The target was dUTPase.

Target sequence: MTIEQMYEMQKELDAKIIKEKGLEGQDLLPNTVLALQVEIGELANEWRGFKHWSNDREPRTKAPITAWGEPYRNPLLEEYVDCLHFFLSLARQIELPVDDLYAPGPDEMVKGSTTYVFTEILHHVGGVSLQKDTYYRKTALRLGLWIFYSLGEHRLGFTFEQIAEAYAAKNAVNHERQANGY

Starting binder sequence: MTKEEKWQKNLERAAKDVEKIFGKEKAEEFKKLAEELAKGGVNISPMKLLSLTLSPLQEKKEEKER

In silico complex, binder last:
């Protein structure tokens, strides 16, 4: 499954939510930017490495689903995919060209500490809401998204296959929640 | 495509983004900065440099001196 296919899946979910919540014609961008920033914070909370005051600073990558311990889920990956949903929803709302969903190579978008990388993503995402110029907003989202990809691959250790599988599973859950009145 | 050719392609793409946002003069300044950093041995991708350009600049007056 490609990032473009994930984008199309996100457009379908968003259209369903908008219709079922009566949100047609409303500017949802400021709320979506804030929701993404909150979710990036939740991702950082699962990564834990910025918590210098704690002895427990390792990423949460393995949590039991049952009382028997197996199977396990990956909370860090779950939060990463939650962020990705909001990134793709923003891309839809500002009409980001499909080609801009793909990072250019080489992928040297992460420099410095992982803490700085989180801050940099939050900054660019904020620019999507706070800047008025349409091209600036698209450029900020692109850069935030590309840094977010590099965070996942180079700092959090995710493969694209892991991300794509988790995205599809979460999208299916979100569709089910809407069908059940969520 | 060589590493240098890809770097140059990305530089032109990033400079075009600067031009659309800030104008042609700023795009030329961006390209000169990228080329000077590369000549000085600083290995930074043009897209990372673009990211820094859209971030608040850290000015020298805010730097700590020892």
């Amino acid at each position: 499954m490609t990032i473009e296919q994930m984008y199309e899946m996100q457009k379908e979910l968003d259209a369903k939510i908008i219709k079922e919540k009566g949100l047609e014609g409303q500017d949802l961008l400021p709320n979506t930017v804030l929701a993404l920033q909150v979710e990036i914070g939740e991702l950082a909370n699962e990564w834990r490495g910025f918590k210098h005051w704690s002895n427990d600073r390792e990423p949460r990558t393995k949590a039991p689903i049952t009382a028997w311990g197996e199977p396990y889920r990956n909370p860090l990956l779950e939060e990463y995919v939650d962020c990705l949903h909001f990134f793709l929803s923003l891309a839809r709302q500002i009409e980001l060209p499909v080609d801009d969903l793909y990072a250019p190579g080489p992928d040297e978008m992460v420099k410095g500490s992982t803490t700085y990388v989180f801050t940099e993503i939050l900054h660019h995402v904020g620019g999507v809401s706070l800047q008025k110029d349409t091209y600036y907003r698209k450029t900020a989202l692109r850069l935030g998204l590309w840094i977010f990809y590099s965070l996942g691959e180079h700092r959090l250790g995710f493969t694209f296959e892991q991300i794509a599988e988790a995205y599809a599973a979460k999208n299916a859950v979100n569709h089910e929640r809407q069908a059940n009145g969520y | 495509m060589t590493k240098e050719e890809k770097w140059q392609k990305n530089l032109e793409r990033a400079a075009k983004d600067v031009e659309k946002i800030f104008g042609k003069e700023k795009a030329e300044e961006f390209k000169k900065l990228a080329e000077e950093l590369a000549k000085g041995g600083v290995n930074i991708s043009p897209m990372k440099l673009l990211s820094l350009t859209l971030s608040p600049l850290q000015e020298k007056k805010e730097e700590k001196e020892r």

Every structure and binding outcome here was estimated by computation, and none has been measured.

## Design 1: N10Q/I21A

Both edits fell in the binder's first helix, where N10 only grazed the target's P104 and G105, while I21 rested against the target's Y135, Y136 and T139.

Predicted affinity after N10Q/I21A stood far below that of the starting design, which remained the running best. No reliable bound arrangement emerged, so there were no new contacts to inspect. Alanine would leave much of isoleucine's space beside the tyrosines empty, a plausible cause, though N10Q may also have contributed.

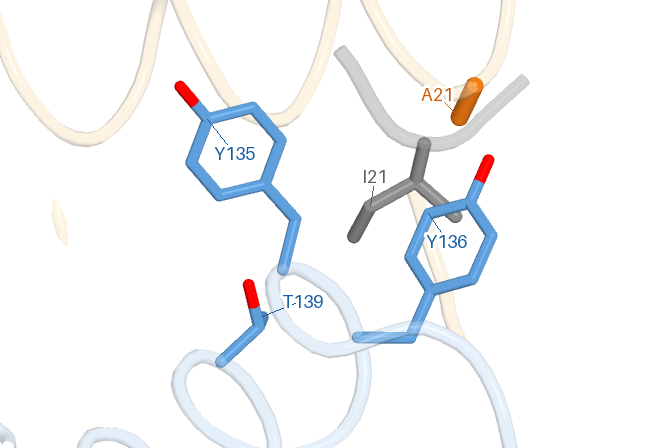
I21A beside target Y135, Y136 and T139, with the old side chain gray, the new one orange and the target's residues blue. These views use one predicted model apiece and draw its polar contacts as dashes; the text counts only contacts that most of the models share.

## Design 2: L52V

L52, in the binder's third helix, made only glancing contact with the target's Y116 and E120.

Predicted binding after L52V was about the same, and the edit was not kept. The shorter valine had no lasting contact with the target, while binder S45 settled against target E108. Leucine had probably contributed too little at this edge of the interface for trimming it to matter.

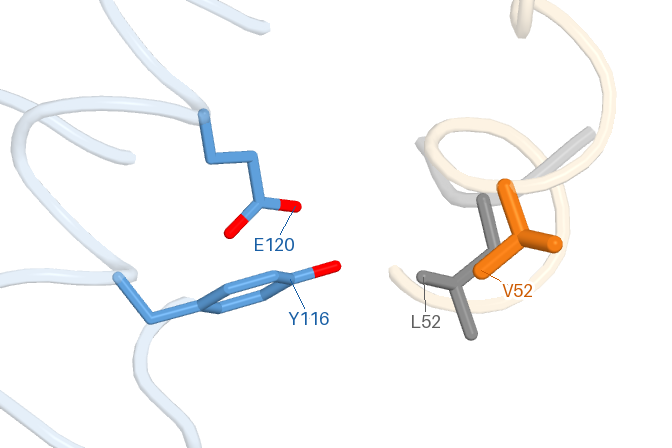
L52V with target Y116 and E120.

## Design 3: N10K/D17E

In the first helix, N10 lay at the fringe of the target's P104 and G105. Binder D17 was more involved, leaning on and hydrogen-bonding to target Y135 and forming a salt bridge with target R142.

The model suggested that N10K/D17E left affinity far lower than before, and the pair was dropped. The binder could not be placed with confidence. Glutamate keeps aspartate's charge but reaches one carbon farther, which might have misaligned it with its partners. This design could not separate that effect from the added positive charge at position 10.

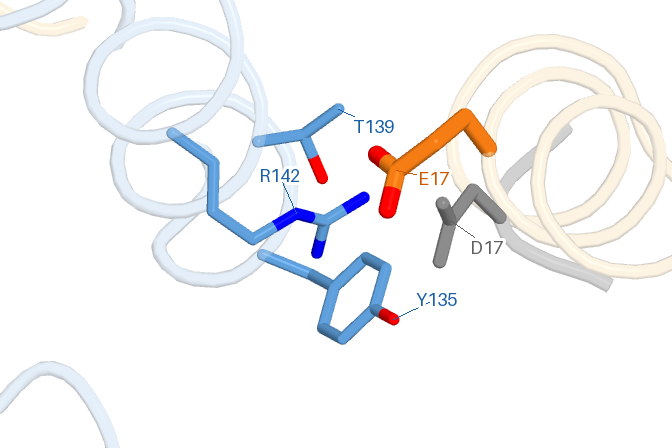
D17E laid onto the earlier design's pose, with target Y135, T139 and R142.

## Design 4: L50I/L52K

These edits changed two leucines of the third helix. L50 lay against the target's L143, and L52 skimmed the target's Y116 and E120.

Computed affinity after L50I/L52K stood below that of the running best, and neither edit was retained. The bound position was uncertain. Isoleucine is as hydrophobic as leucine but branches closer to the backbone, so it may have fitted L143 less well. Lysine at position 52 could also have been responsible, since valine being tolerated there says little about a charged residue.

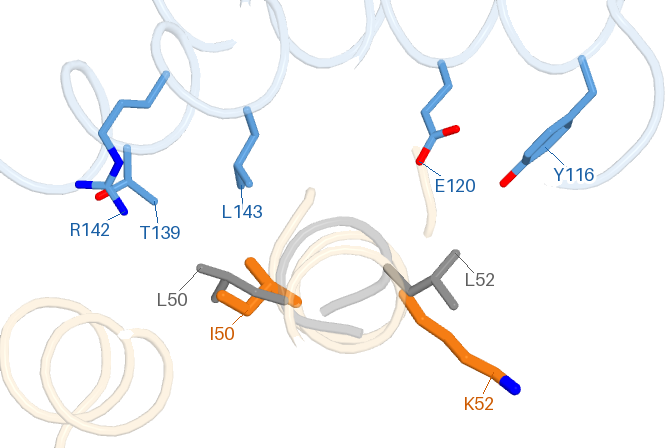
L50I/L52K laid onto the earlier design's pose, with target Y116, E120, T139, R142 and L143.

## Design 5: I21G/S55T

Binder I21 sat against the target's Y135, Y136 and T139, and S55, in the third helix, just brushed the target's H123.

Binding after I21G/S55T was predicted to be much weaker, with no dependable model of the complex, so the starting design stayed in place. Glycine removes the side chain altogether and tends to loosen a helix. Together with design 1, this cast suspicion on shrinking I21, although both times another edit came along.

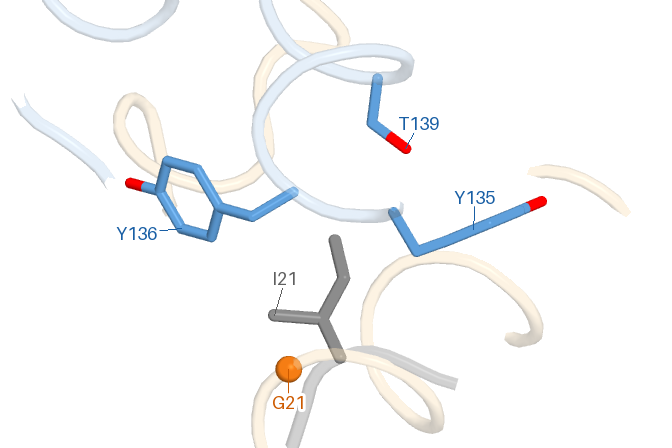
I21G laid onto the earlier design's pose, with target Y135, Y136 and T139.

## Design 6: L50S/P56A

In the binder's third helix, L50 met the target's L143 and P56 met the target's H123.

The model suggested that L50S/P56A left affinity much lower, and the edits were discarded. It found no convincing way to seat the binder. Small, polar serine would cover a target leucine poorly, and alanine lacks the proline ring that lay against H123. Either change, or both, might explain the drop.

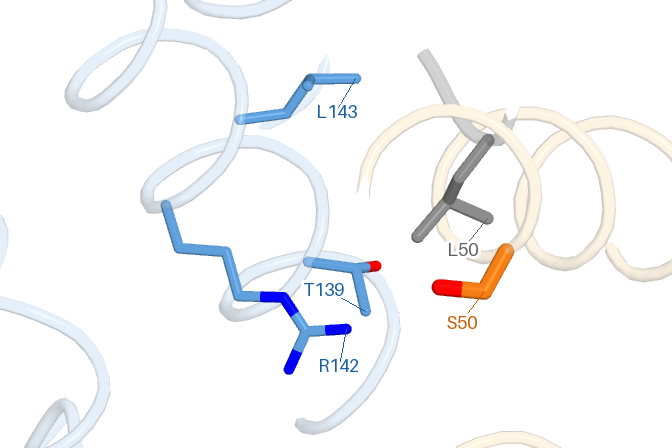
L50S with target T139, R142 and L143.

## Design 7: D17E

Here D17E came alone. The original aspartate in the first helix touched and hydrogen-bonded to target Y135 and paired with the positive charge of target R142.

Expected affinity after D17E stood far below that of the running best, so aspartate stayed. Again the binder had no well-defined placement. This edit was therefore enough to account for design 3 without N10K. Because the charge was unchanged, the likely issue was geometry: hydrogen bonds are sensitive to distance and angle, and a longer, more flexible side chain may not have presented its carboxylate in the same place.

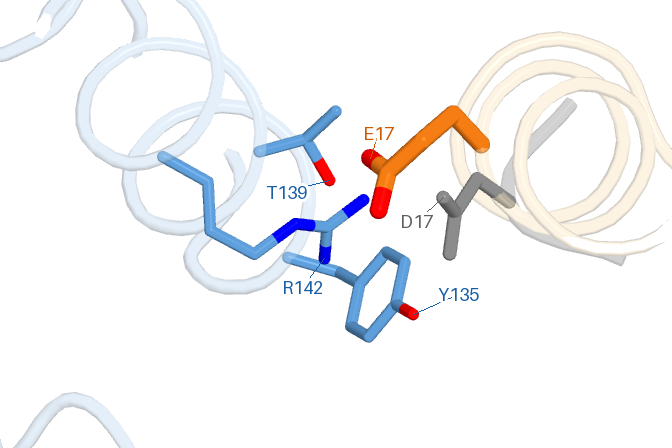
D17E laid onto the earlier design's pose, with target Y135, T139 and R142.

## Design 8: M47F

M47, in the binder's third helix, lay against the target's M109 and W146.

Modelled binding after M47F was stronger, and this design became the running best. Phenylalanine kept those partners and also reached target P104 and L143, while binder S45 came to rest on target D107. A broad, rigid ring probably filled this hydrophobic patch more completely than methionine's thin, flexible chain.

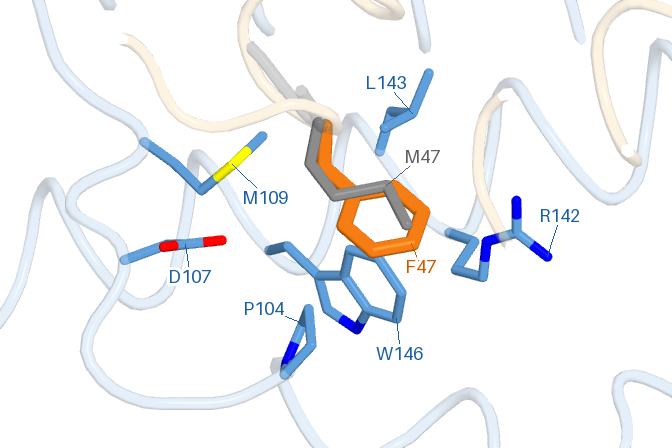
M47F with target P104, D107, M109, R142, L143 and W146.

## Design 9: F47V

The newly installed F47 spanned the target's P104, M109, L143 and W146.

The model suggested that F47V left affinity lower than before, so phenylalanine was retained. Valine still met M109 and W146 but no longer reached P104 or L143. Elsewhere, binder D17 lost its hold on target Y135 and binder S45 its packing against target D107, while binder S51 and L54 gained contact with target L143 and T139, respectively. With methionine and valine both behind phenylalanine, the position seemed to reward size and shape beyond simple hydrophobicity.

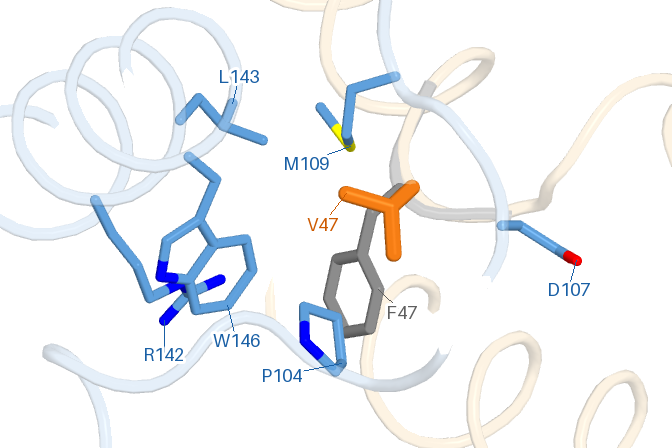
F47V with target P104, D107, M109, R142, L143 and W146.

## Design 10: I21T

This edit put threonine in place of the first-helix isoleucine that nestled against the target's Y135, Y136 and T139.

Predicted affinity after I21T stood far below that of the running best, and the edit was rejected. No trustworthy complex was obtained. Threonine branches like isoleucine but is smaller and carries a hydroxyl. Alanine, glycine and threonine all offer less nonpolar surface, so the simplest reading was that the tyrosine patch needed a substantial hydrophobic partner. This time no second edit clouded the result.

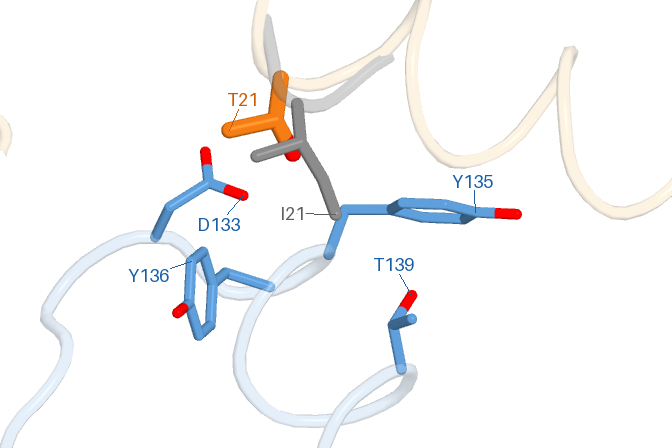
I21T laid onto the earlier design's pose, with target D133, Y135, Y136 and T139.

## Design 11: I44W/S45Y

Both positions lay in the binder's loop before the third helix. I44 had no persistent contact with the target, whereas S45 touched and hydrogen-bonded to the target's D107.

Computed binding after I44W/S45Y was much weaker, and the pair was set aside. How the binder would sit was unclear. Two large rings may have crowded the target's neighbouring loop or reshaped the binder's own, but their separate effects were unknown.

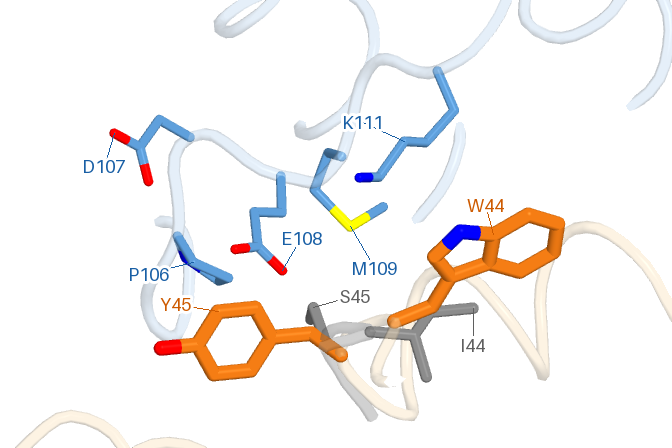
I44W/S45Y with target P106, D107, E108, M109 and K111.

## Design 12: K48R/L50F

In the third helix, K48 lay along the target's M109 and K111, hydrogen-bonded to the M109 backbone and formed a salt bridge with target E120. Binder L50 rested on target L143.

The model suggested that K48R/L50F left affinity far lower, and it gave no credible bound structure. Neither edit was kept. Each preserved its residue's general character while adding bulk, which may have been hard to accommodate. Position 50 had now appeared in several losing designs, but never alone.

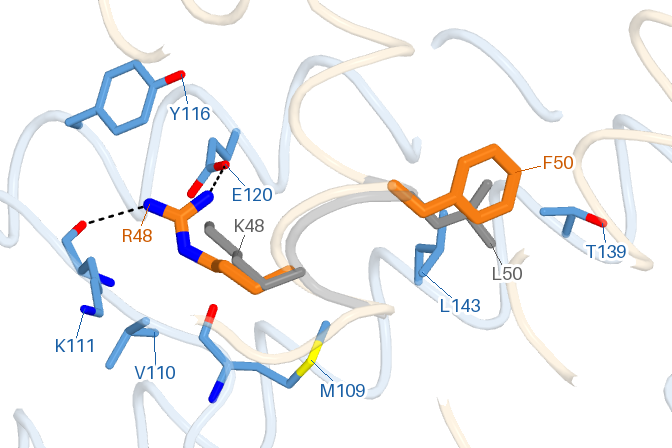
K48R/L50F with target M109, V110, K111, Y116, E120, T139 and L143.

## Design 13: N10D/S55D

In the running best, N10 of the first helix hydrogen-bonded to the target's D107, and S55 of the third only grazed the target's H123.

Predicted affinity after N10D/S55D stood far above that of the running best, and both edits were carried forward. D55 hydrogen-bonded to target H123 and Y136, while D10 made no steady contact. The binder also shifted on the target. Its K3 formed a salt bridge with target D107, and its K6 and R13 hydrogen-bonded to the backbone of target A103 and D100, respectively. In exchange, binder D17 left target Y135, and binder S45 stopped packing against D107.

A carboxylate suits the hydrogen-bond donors of histidine and tyrosine, so D55 offered an appealing explanation. However, D10 could have encouraged the shift by repelling D107, and neither edit could take the credit alone.

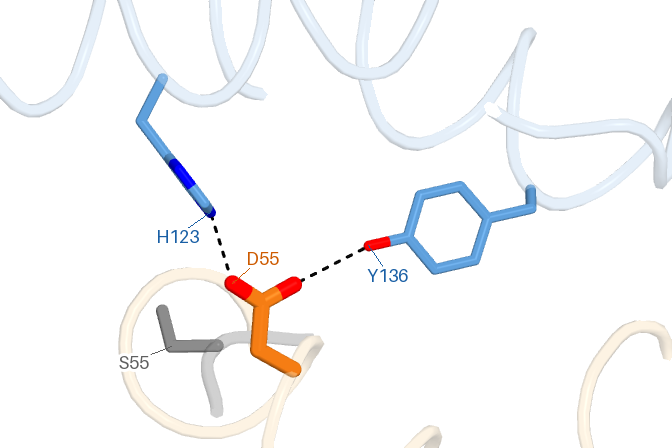
S55D with target H123 and Y136, the old binder laid onto the new pose.

## Design 14: G40A/K48Y

G40, in the binder's second helix, had no regular contact with the target. K48, in the third, now formed a salt bridge with target E120 and lay against target W146.

Binding after G40A/K48Y was predicted to be stronger, making this the running best. Y48 packed against target V110, K111, E120 and W146, and hydrogen-bonded to E120 and the K111 backbone. Binder S51 also gained contact with target L143. Tyrosine's ring and hydroxyl plausibly suited this mixed nonpolar and polar surface well enough to replace the salt bridge. A40 stayed clear of the target but might have steadied its helix, so the gain belonged to the pair.

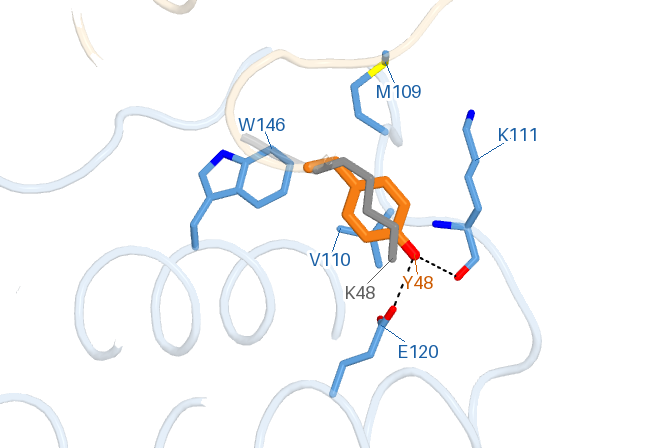
K48Y with target M109, V110, K111, E120 and W146.

## Design 15: K26S

K26 sat in the binder's second helix and made no lasting contact with the target.

The model suggested that K26S left affinity higher than before, and the edit was adopted. Serine had no steady target contact either, and binder D55 and Q58 both lost hydrogen bonds to target Y136. The contacts did not explain this improvement.

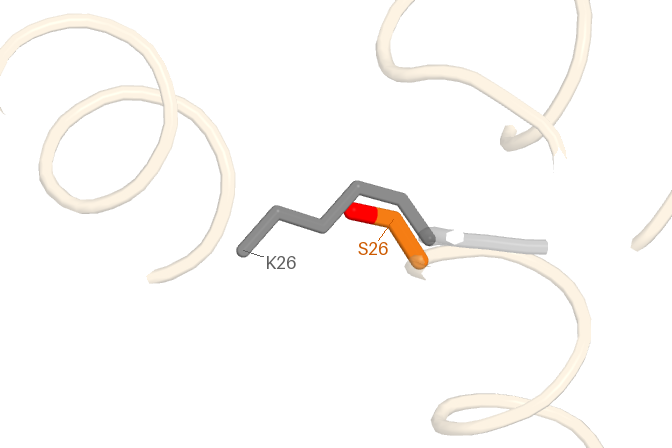
K26S, with no target residue close enough to be drawn.

## Design 16: K6H

K6, in the binder's first helix, hydrogen-bonded to the backbone of target A103 and lay over target G105.

Computed affinity after K6H stood about level with that of the running best, which was left unchanged. Histidine kept no stable contact with the target. Lysine's interactions therefore seemed to add little, perhaps because an exposed hydrogen bond largely replaces one that water would otherwise supply.

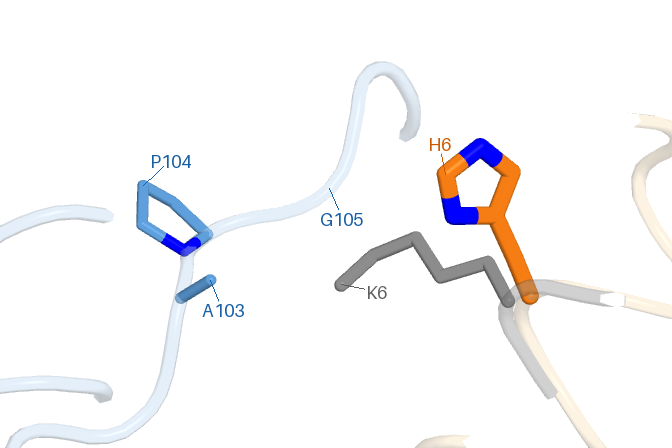
K6H with target A103, P104 and G105.

## Design 17: D17E/L50K

By now binder D17 touched and hydrogen-bonded to the target's Y102, while keeping its salt bridge with target R142. Binder L50 still lay against target L143.

Expected binding after D17E/L50K was much weaker, with no secure placement of the binder, and the pair was dropped. D17E had already fared badly alone, though with a different tyrosine partner. L50K added a charge facing a hydrophobic residue, so either edit could have been costly.

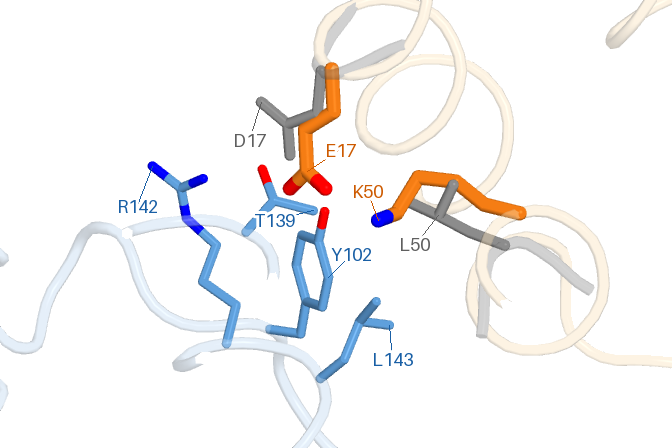
D17E/L50K laid onto the earlier design's pose, with target Y102, T139, R142 and L143.

## Design 18: I21T/L52M

Binder I21 still rested on the target's Y135, Y136 and T139, while binder L52 barely reached the target's E120.

The model suggested that I21T/L52M left affinity far lower than before, and neither edit was kept. The complex could not be modelled confidently. Given design 10, the loss of nonpolar surface at position 21 was the likelier cause, and methionine's own effect remained unknown.

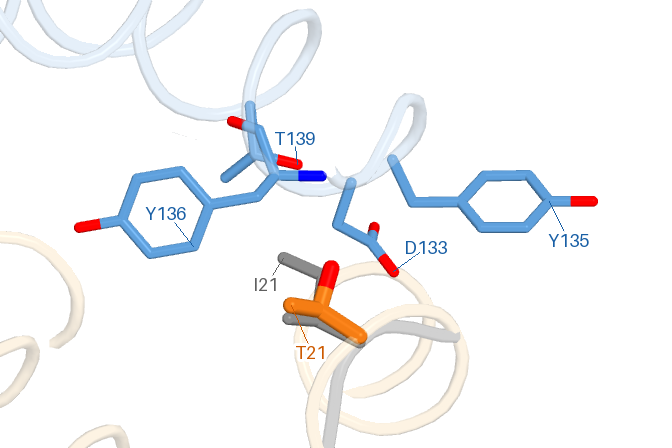
I21T laid onto the earlier design's pose, with target D133, Y135, Y136 and T139.

## The best design and what the target favored

Design 15 was the best overall, carrying N10D/K26S/G40A/M47F/K48Y/S55D. Its interface was modelled with confidence, and its predicted binding was far stronger than that of the starting design.

Final binder sequence: MTKEEKWQKDLERAAKDVEKIFGKESAEEFKKLAEELAKAGVNISPFYLLSLTLDPLQEKKEEKER

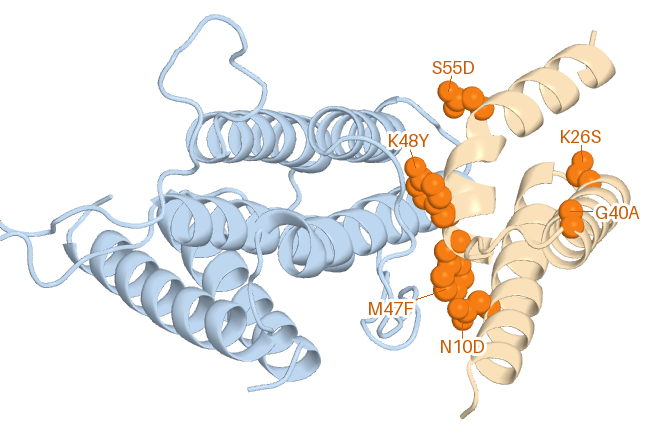
The whole final complex, with the target pale blue, the binder pale orange and the side chains that differ from the start as orange spheres.

The predictions favored a binder that gripped the target with its first and third helices. Single edits gave the clearest evidence for a sizeable hydrophobic side chain at binder position 21, against target Y135, Y136 and T139, and for aspartate at 17, paired with target R142. They also favored phenylalanine at 47, which ended up against target Y102 and W146.

Paired edits gave more tentative support to tyrosine at binder position 48, between target K111, E120 and W146, aspartate at 55 beside target H123, and leucine at 50 against target L143. D10 and A40 arrived as partners in winning pairs, and S26 helped for no visible reason. Binder positions 6 and 52 each tolerated a substitution without gain.

The predictions argued against small or polar residues at binder position 21, lengthening D17 and shrinking F47. Less certainly, they discouraged replacing L50 or putting large rings at both 44 and 45. At the central positions, they favored a close fit in length and shape, and keeping the same charge or hydrophobic character was not enough.